The target is a CopC domain-containing protein from an Actinomycetes bacterium: MVNKKVLTAALVVLLSLGGLPAQSHSQLVDASPRPNTTLTTSPRQVLLTFNEELIDLGGKSNVITVTNARNQRVAVGQTVVASNQLSASFSRNLAVGRYTVWWRAVSADGHPISGKYRFSITKRR

The starting design is a helical minibinder of 73 residues: QPPLEPVTEKQMRAARLVLRALARRAARGEARLSEDMQSFLQNMLAKYRQNRGSVSPEDRQLFREMERALAAQ

Predicted complex (target, then binder):
Amino acid sequence: MVNKKVLTAALVVLLSLGGLPAQSHSQLVDASPRPNTTLTTSPRQVLLTFNEELIDLGGKSNVITVTNARNQRVAVGQTVVASNQLSASFSRNLAVGRYTVWWRAVSADGHPISGKYRFSITKRR
Amino acid sequence: QPPLEPVTEKQMRAARLVLRALARRAARGEARLSEDMQSFLQNMLAKYRQNRGSVSPEDRQLFREMERALAAQ
């Protein structure tokens, strides 16, 4: 006997792989540097793209922070909000190592969202 | 206390987006502003109250809407 809950769960999993009929209010849909990438050059900025327009409330409502492998802050410029994007420029070239990008954004419907991801920089041979 | 800076056009545009977001939330039965939005509107109203004499009729109506939105929270 097939359980209705099992069938529903299986359908949700399949739709998740191919796109959901319902989605959350705001999602990060692209990032540069990309999550889990390894670069051989220092990136000039972090650029985050969302599926919705953002609201610029000033202050720290929309913010990008970067930390190195020792959890020390890396100098970034003021976070810029432009339509559906956040960006922050690096003040200096980044050293070889692992970095964590932390972000917070306020979507067009006013919900704050946040997340983090990592990237790495390595030497060329 | 020192005088507050006047509200900028950028801030007025953001206030319109906040009120639009509240209307969309209310249509979904979620008529609460986030803490960030409430703090933003409170700061806007503080600036307005210090500079009431120089505000256009259109802008006065927008500030009235902000007051109503906060009062309903």

The target's site combines strand residues R104, V106, G110, H111 and P112 with loop residues E53 to L57, S61, A108 and D109. From the binder's first helix, K10 pairs with target D56, L17 rests on I55, and A21, R25 and R28 gather around D109, with R25 also hydrogen bonding to H111. In the following loop, binder S34 hydrogen bonds to the backbone of target G110. From the second helix, D36 pairs with target R104, M37 covers G110 and F40 lies against L57.

None of these binders has been made or assayed, so every structure and binding effect is a prediction. Each mutant carries one or more swaps in the binder and is compared with the parent, the best design up to that point.

A21Q leaves predicted affinity about the same. Glutamine lies against target D109 as alanine does, while binder R25 loses its hydrogen bond to target H111. This first-helix position seems to have room for a longer neutral side chain without profiting from it. The starting design remains the parent.

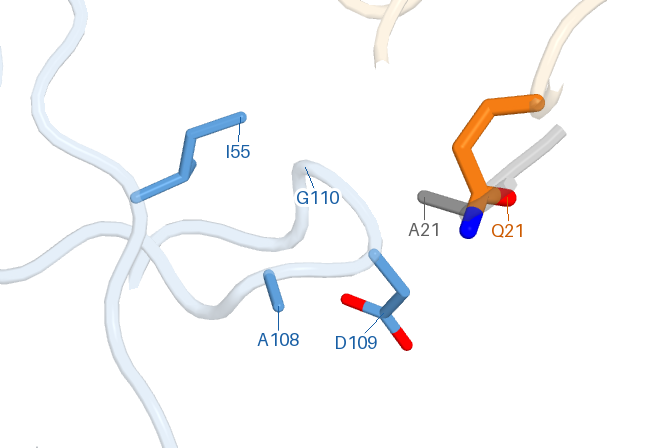
A21Q beside target I55, A108, D109 and G110, with the old side chain gray, the new one orange and target residues blue. These views use one predicted model apiece and draw its polar contacts as dashes; the discussion ignores those that don't recur across predictions.

With L17F+E30H+F40I, predicted affinity decreases sharply. In the parent, L17 and F40 make nonpolar contacts with target I55 and L57, while loop residue E30 only grazes H111. The mutant cannot be placed reliably on the target. Reshaping both nonpolar contacts is a plausible cause, but the swaps cannot be separated here.

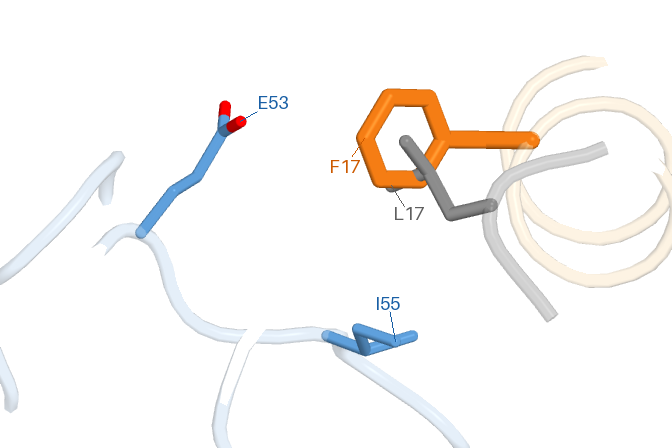
L17F near target E53 and I55, with the mutant laid onto the parent's pose.

L17F alone also decreases predicted affinity, though less severely. The binding mode is again uncertain, so no new contacts can be read. Phenylalanine is nonpolar like leucine, which suggests that its broad, rigid ring is a poorer fit against target I55.

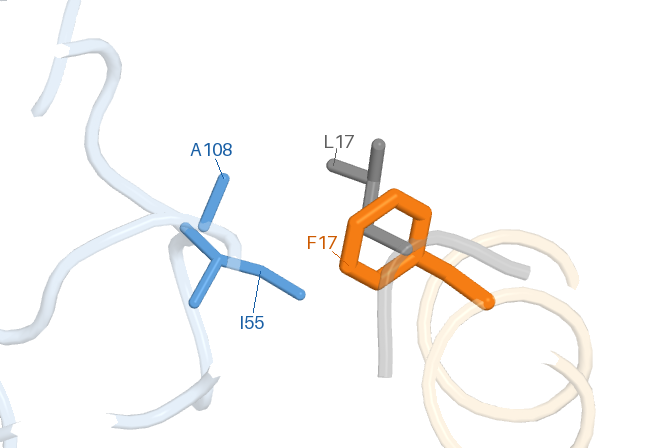
L17F with target I55 and A108.

V18S+R28Q+D36E brings a large decrease in predicted affinity, and no dependable pose. The swaps make a light contact with target I55 and L57 polar, remove the charge that pairs R28 with target D109, and lengthen the acid facing target R104. Any of these could contribute.

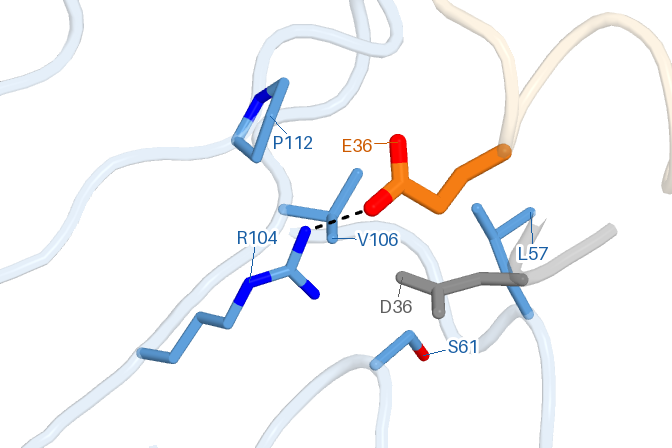
D36E among target L57, S61, R104, V106 and P112.

D36A increases predicted affinity. The second helix gives up its salt bridge to target R104, and the alanine merely brushes L57. Elsewhere, binder L17 gains contact with target E53 and R25 loses its hydrogen bond to H111. The salt bridge is evidently dispensable in this setting, and a small side chain may let the helices settle differently, though the contacts do not fully explain the gain. This mutant becomes the parent.

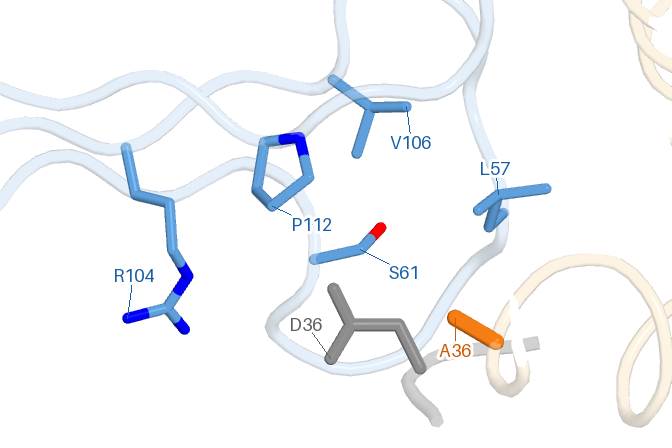
D36A among target L57, S61, R104, V106 and P112.

For A21R+R24H+F40M, predicted affinity decreases steeply. In this parent, A21 sits against target D109, R24 hydrogen bonds to the backbone of target A108, and F40 covers target L57. The mutant has no well-defined placement. Arginine might crowd position 21, histidine lacks the reach of R24, and methionine lacks the flat face of F40, but their shares are unknown.

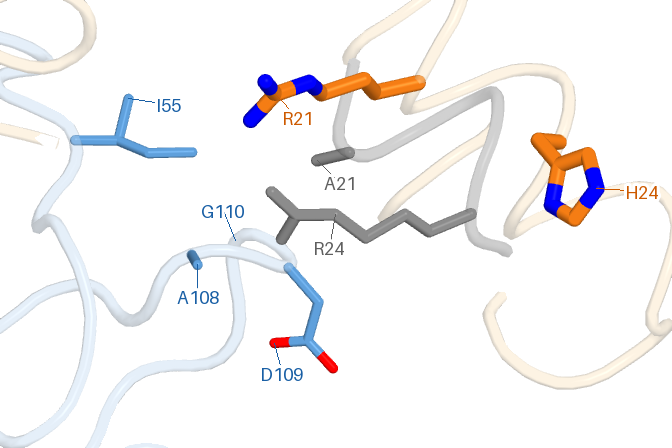
A21R and R24H near target I55, A108, D109 and G110, with the mutant laid onto the parent's pose.

S34H decreases predicted affinity. The loop serine, which in this parent only skims target G110, gives way to a ring that rests on target P112. The added contact does not help, perhaps because a bulky residue fits poorly where the binder's loop approaches the target backbone.

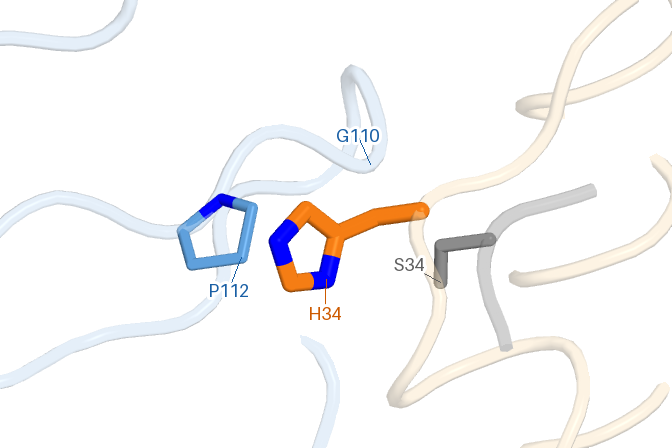
S34H with target G110 and P112.

L17M+L19I+M37E also gives a decrease in predicted affinity. Methionine at 17 keeps the contacts with target E53 and I55 and reaches A108, while position 19 stays off the interface. Glutamate at 37 hardly meets target L57 and G110, both of which M37 covers. That loss of nonpolar contact is the likeliest cause, although it is not isolated here.

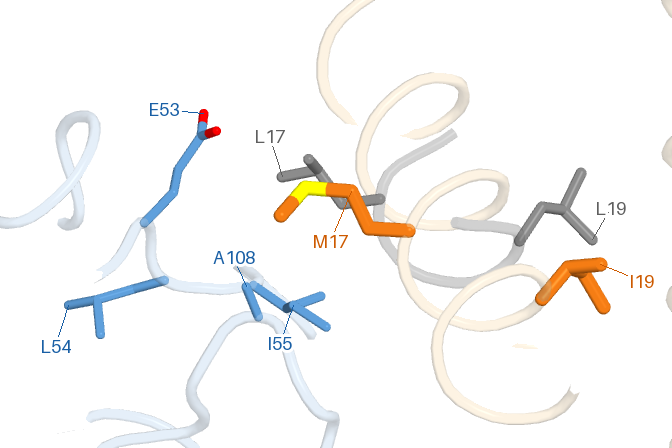
L17M and L19I with target E53, L54, I55 and A108.

R25Y+S34N+M37H decreases predicted affinity by a wide margin, leaving the binding mode unresolved. Tyrosine removes the arginine that hydrogen bonds to the backbone of target D109, asparagine enlarges the loop residue beside G110, and histidine puts a polar ring where methionine covers L57 and G110. All three act around the same stretch of the target, and none can be singled out.

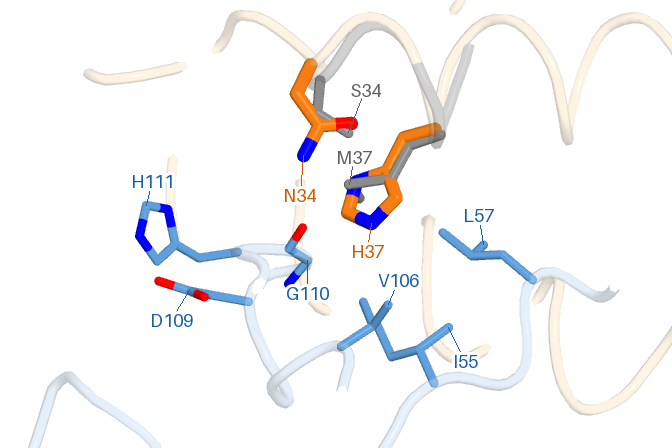
M37H and S34N near target I55, L57, V106, D109, G110 and H111, with the mutant laid onto the parent's pose.

With F40R, predicted affinity decreases greatly. The aromatic contact with target L57 is removed, and no trustworthy pose remains. Although the acidic target D56 is nearby, this second-helix position appears to need a nonpolar surface for the leucine more than a positive charge.

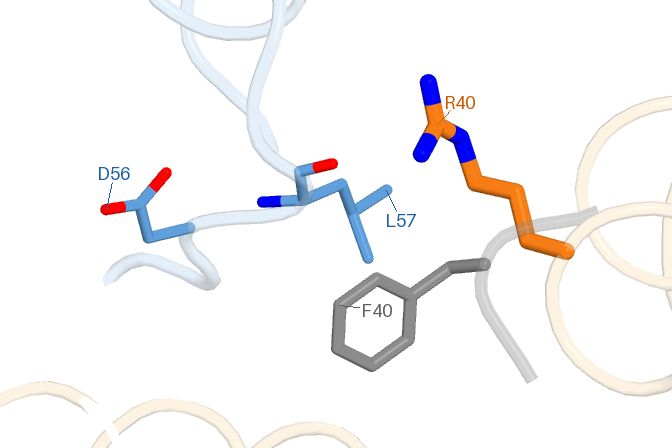
F40R near target D56 and L57, with the mutant laid onto the parent's pose.

R24F+R25K+M37L produces another large decrease in predicted affinity, with no reliable placement. The parent's arginines hydrogen bond to the backbone of target A108 and D109. Phenylalanine cannot donate such a bond, and lysine keeps the charge but loses arginine's broad donor group. Leucine also adds a branch where M37 meets target L57 and G110, so the arginines may not be the whole story.

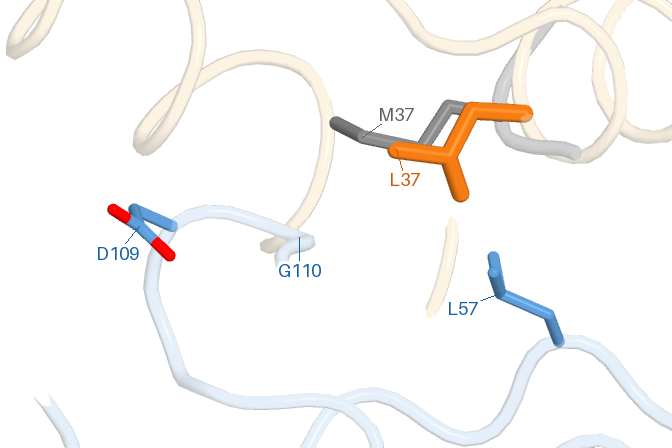
M37L near target L57, D109 and G110, with the mutant laid onto the parent's pose.

S34T increases predicted affinity. Threonine, like serine, only skims target G110, so the contacts do not account for the gain. It keeps a small hydroxyl side chain, and its extra methyl group may steady the loop without the bulk of histidine. The swap is carried forward.

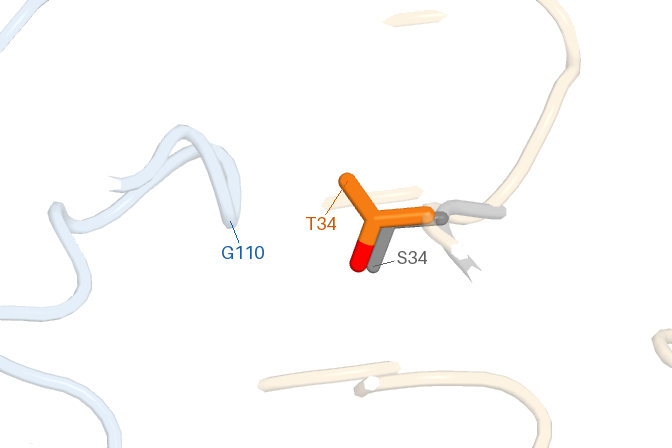
S34T beside target G110.

For A14S+A36D+M66I, predicted affinity increases. In the first helix, A14 lies loosely by target I55 and D56, whereas serine hydrogen bonds to the D56 backbone. Aspartate returns to position 36 and restores the salt bridge to target R104. Position 66, in the third helix, has no lasting target contact either way. Since removing D36 helps in the starting design, its value may depend on the surrounding sequence, or the other swaps may supply the gain. All three enter the parent.

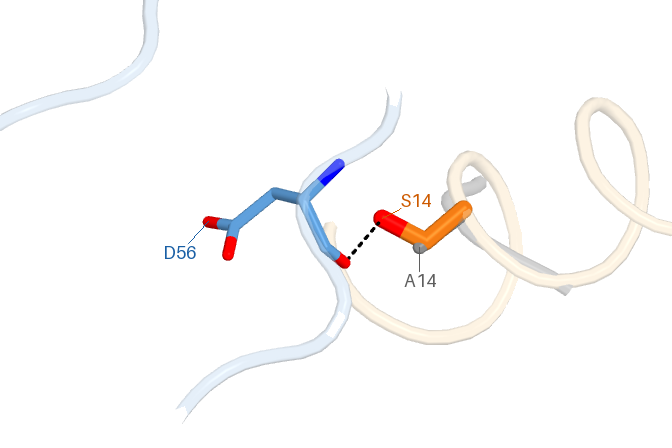
A14S beside target D56.

D36H decreases predicted affinity. The salt bridge to target R104 disappears, histidine makes only a glancing contact with target L57, and the binder shifts. Alanine is tolerated here without that bridge, so the ring's size may matter as well as the lost charge.

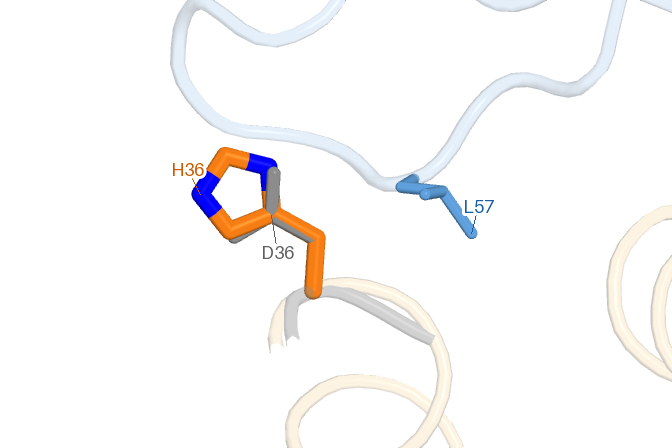
D36H near target L57, with the parent laid onto the mutant's pose.

R13Y+S14A+F40L causes a large decrease in predicted affinity and leaves the pose in doubt. R13 has no lasting target contact, but S14A removes the hydroxyl that bonds to the backbone of target D56, and F40L shrinks the side chain on target L57. Earlier parents hold a pose with A14, which casts suspicion on F40L without isolating it.

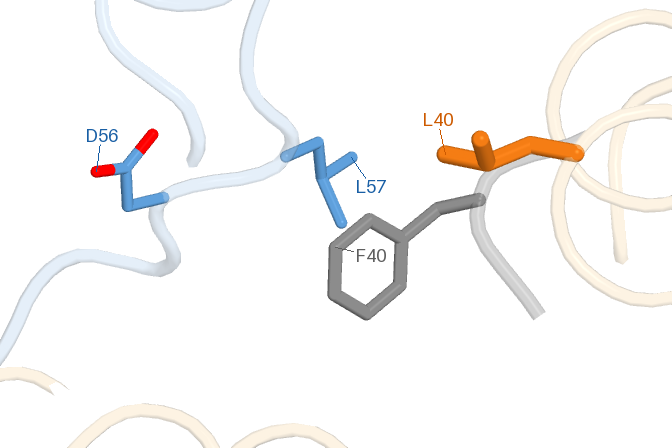
F40L near target D56 and L57, with the mutant laid onto the parent's pose.

M37E alone decreases predicted affinity heavily. Methionine lies over target G110, while glutamate makes only faint contact with G110 and L57. Glycine has no side chain, so it leaves a flat patch that methionine can cover and where a carboxylate probably finds little to replace the water it sheds. This supports the suspicion about M37E in the earlier combination.

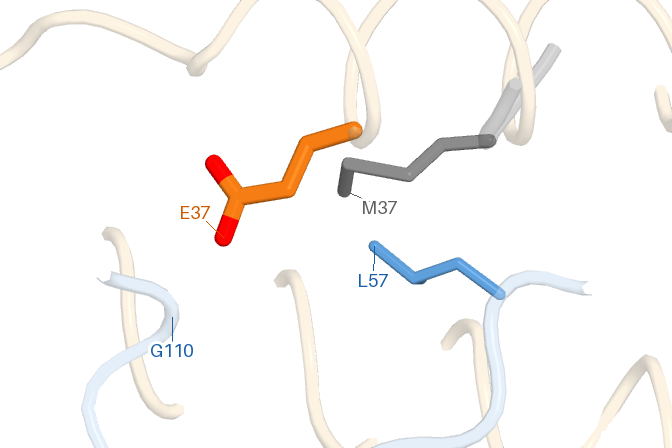
M37E with target L57 and G110.

With L17D, the decrease in predicted affinity is large. Leucine's contacts with target E53 and I55 give way to an undetermined binding mode. Aspartate is short and charged, so it would both uncover I55 and put a negative charge near E53.

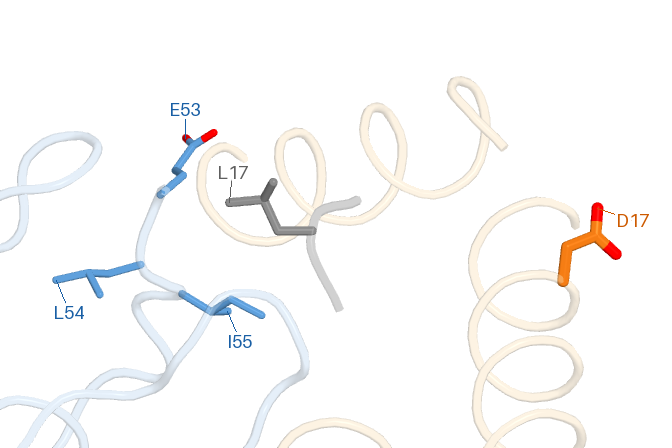
L17D near target E53, L54 and I55, with the mutant laid onto the parent's pose.

L17M+N43D+R52P increases predicted affinity. Methionine keeps the contacts with target E53 and I55, and neither binder position 43, in the second helix, nor 52, in a loop, engages the target steadily. The new contacts appear elsewhere: binder R24 hydrogen bonds to the backbone of target A108, R25 forms a salt bridge with D109, and T34 hydrogen bonds to the G110 backbone. A flexible methionine may seat the first helix better, or the other swaps may adjust the fold. The set becomes the parent, with no single swap credited.

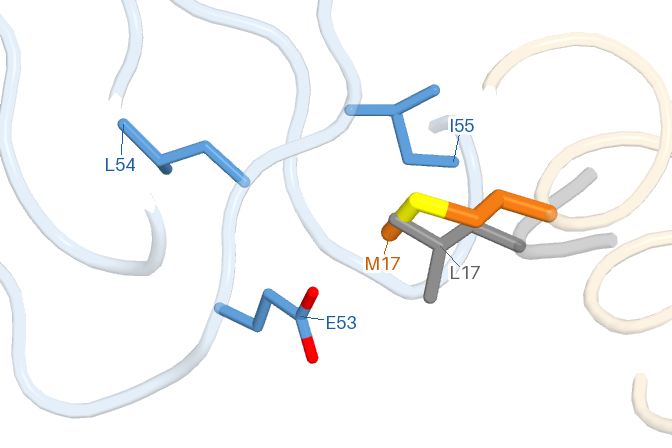
L17M with target E53, L54 and I55.

D36H, made in this parent, decreases predicted affinity sharply. Aspartate here pairs with target R104, hydrogen bonds to S61 and lies against V106, whereas histidine only brushes L57, S61 and R104. Binder R25 also loses its salt bridge to target D109, and T34 its bond to G110. The penalty exceeds that of the earlier D36H, plausibly because more of the interface now depends on the fit at this position.

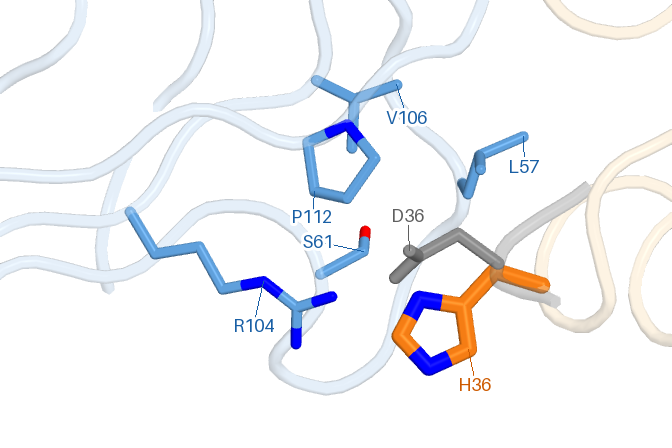
D36H among target L57, S61, R104, V106 and P112.

The best design overall carries A14S+L17M+S34T+N43D+R52P+M66I, with D36 as in the start. Its interface is confidently modelled, and its predicted affinity is far above that of the starting design: QPPLEPVTEKQMRSARMVLRALARRAARGEARLTEDMQSFLQDMLAKYRQNPGSVSPEDRQLFREIERALAAQ

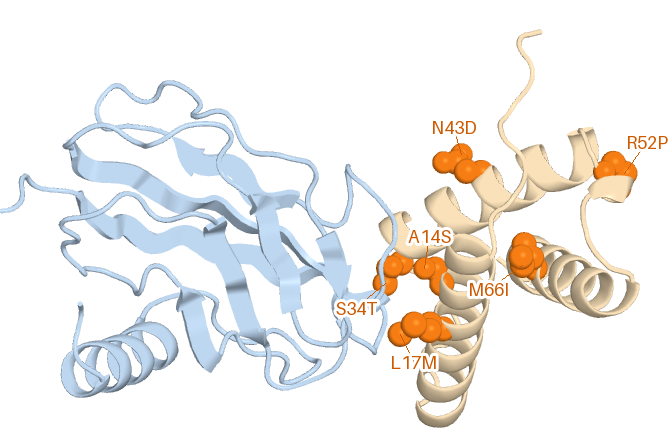
The whole final complex, with the target pale blue, the binder pale orange and side chains that differ from the start as orange spheres.

For this target, the predictions favor nonpolar side chains at binder positions 17, 37 and 40. Position 17 suits methionine or leucine against target E53 and I55, position 37 methionine over G110, and position 40 phenylalanine on L57. Every mutant that replaces M37 or F40 has lower predicted affinity, though only M37E and F40R are tried alone.

Around this core, the predictions favor basic residues facing the target's acidic loops: K10 for D56, and R24, R25 and R28 for the A108 backbone and D109. The arginines are changed only in combinations, and K10 never, so their individual worth is uncertain. Small hydroxyl residues, S14 and T34, reach the backbone of target D56 and G110. Position 21 accepts alanine or glutamine. Position 36 does well with a small side chain, and in the best design aspartate ties it to target S61, R104 and V106.

The predictions argue against a charge at binder positions 17, 37 or 40, at least those tried, against an aromatic ring at 17, and against histidine at 34 or 36.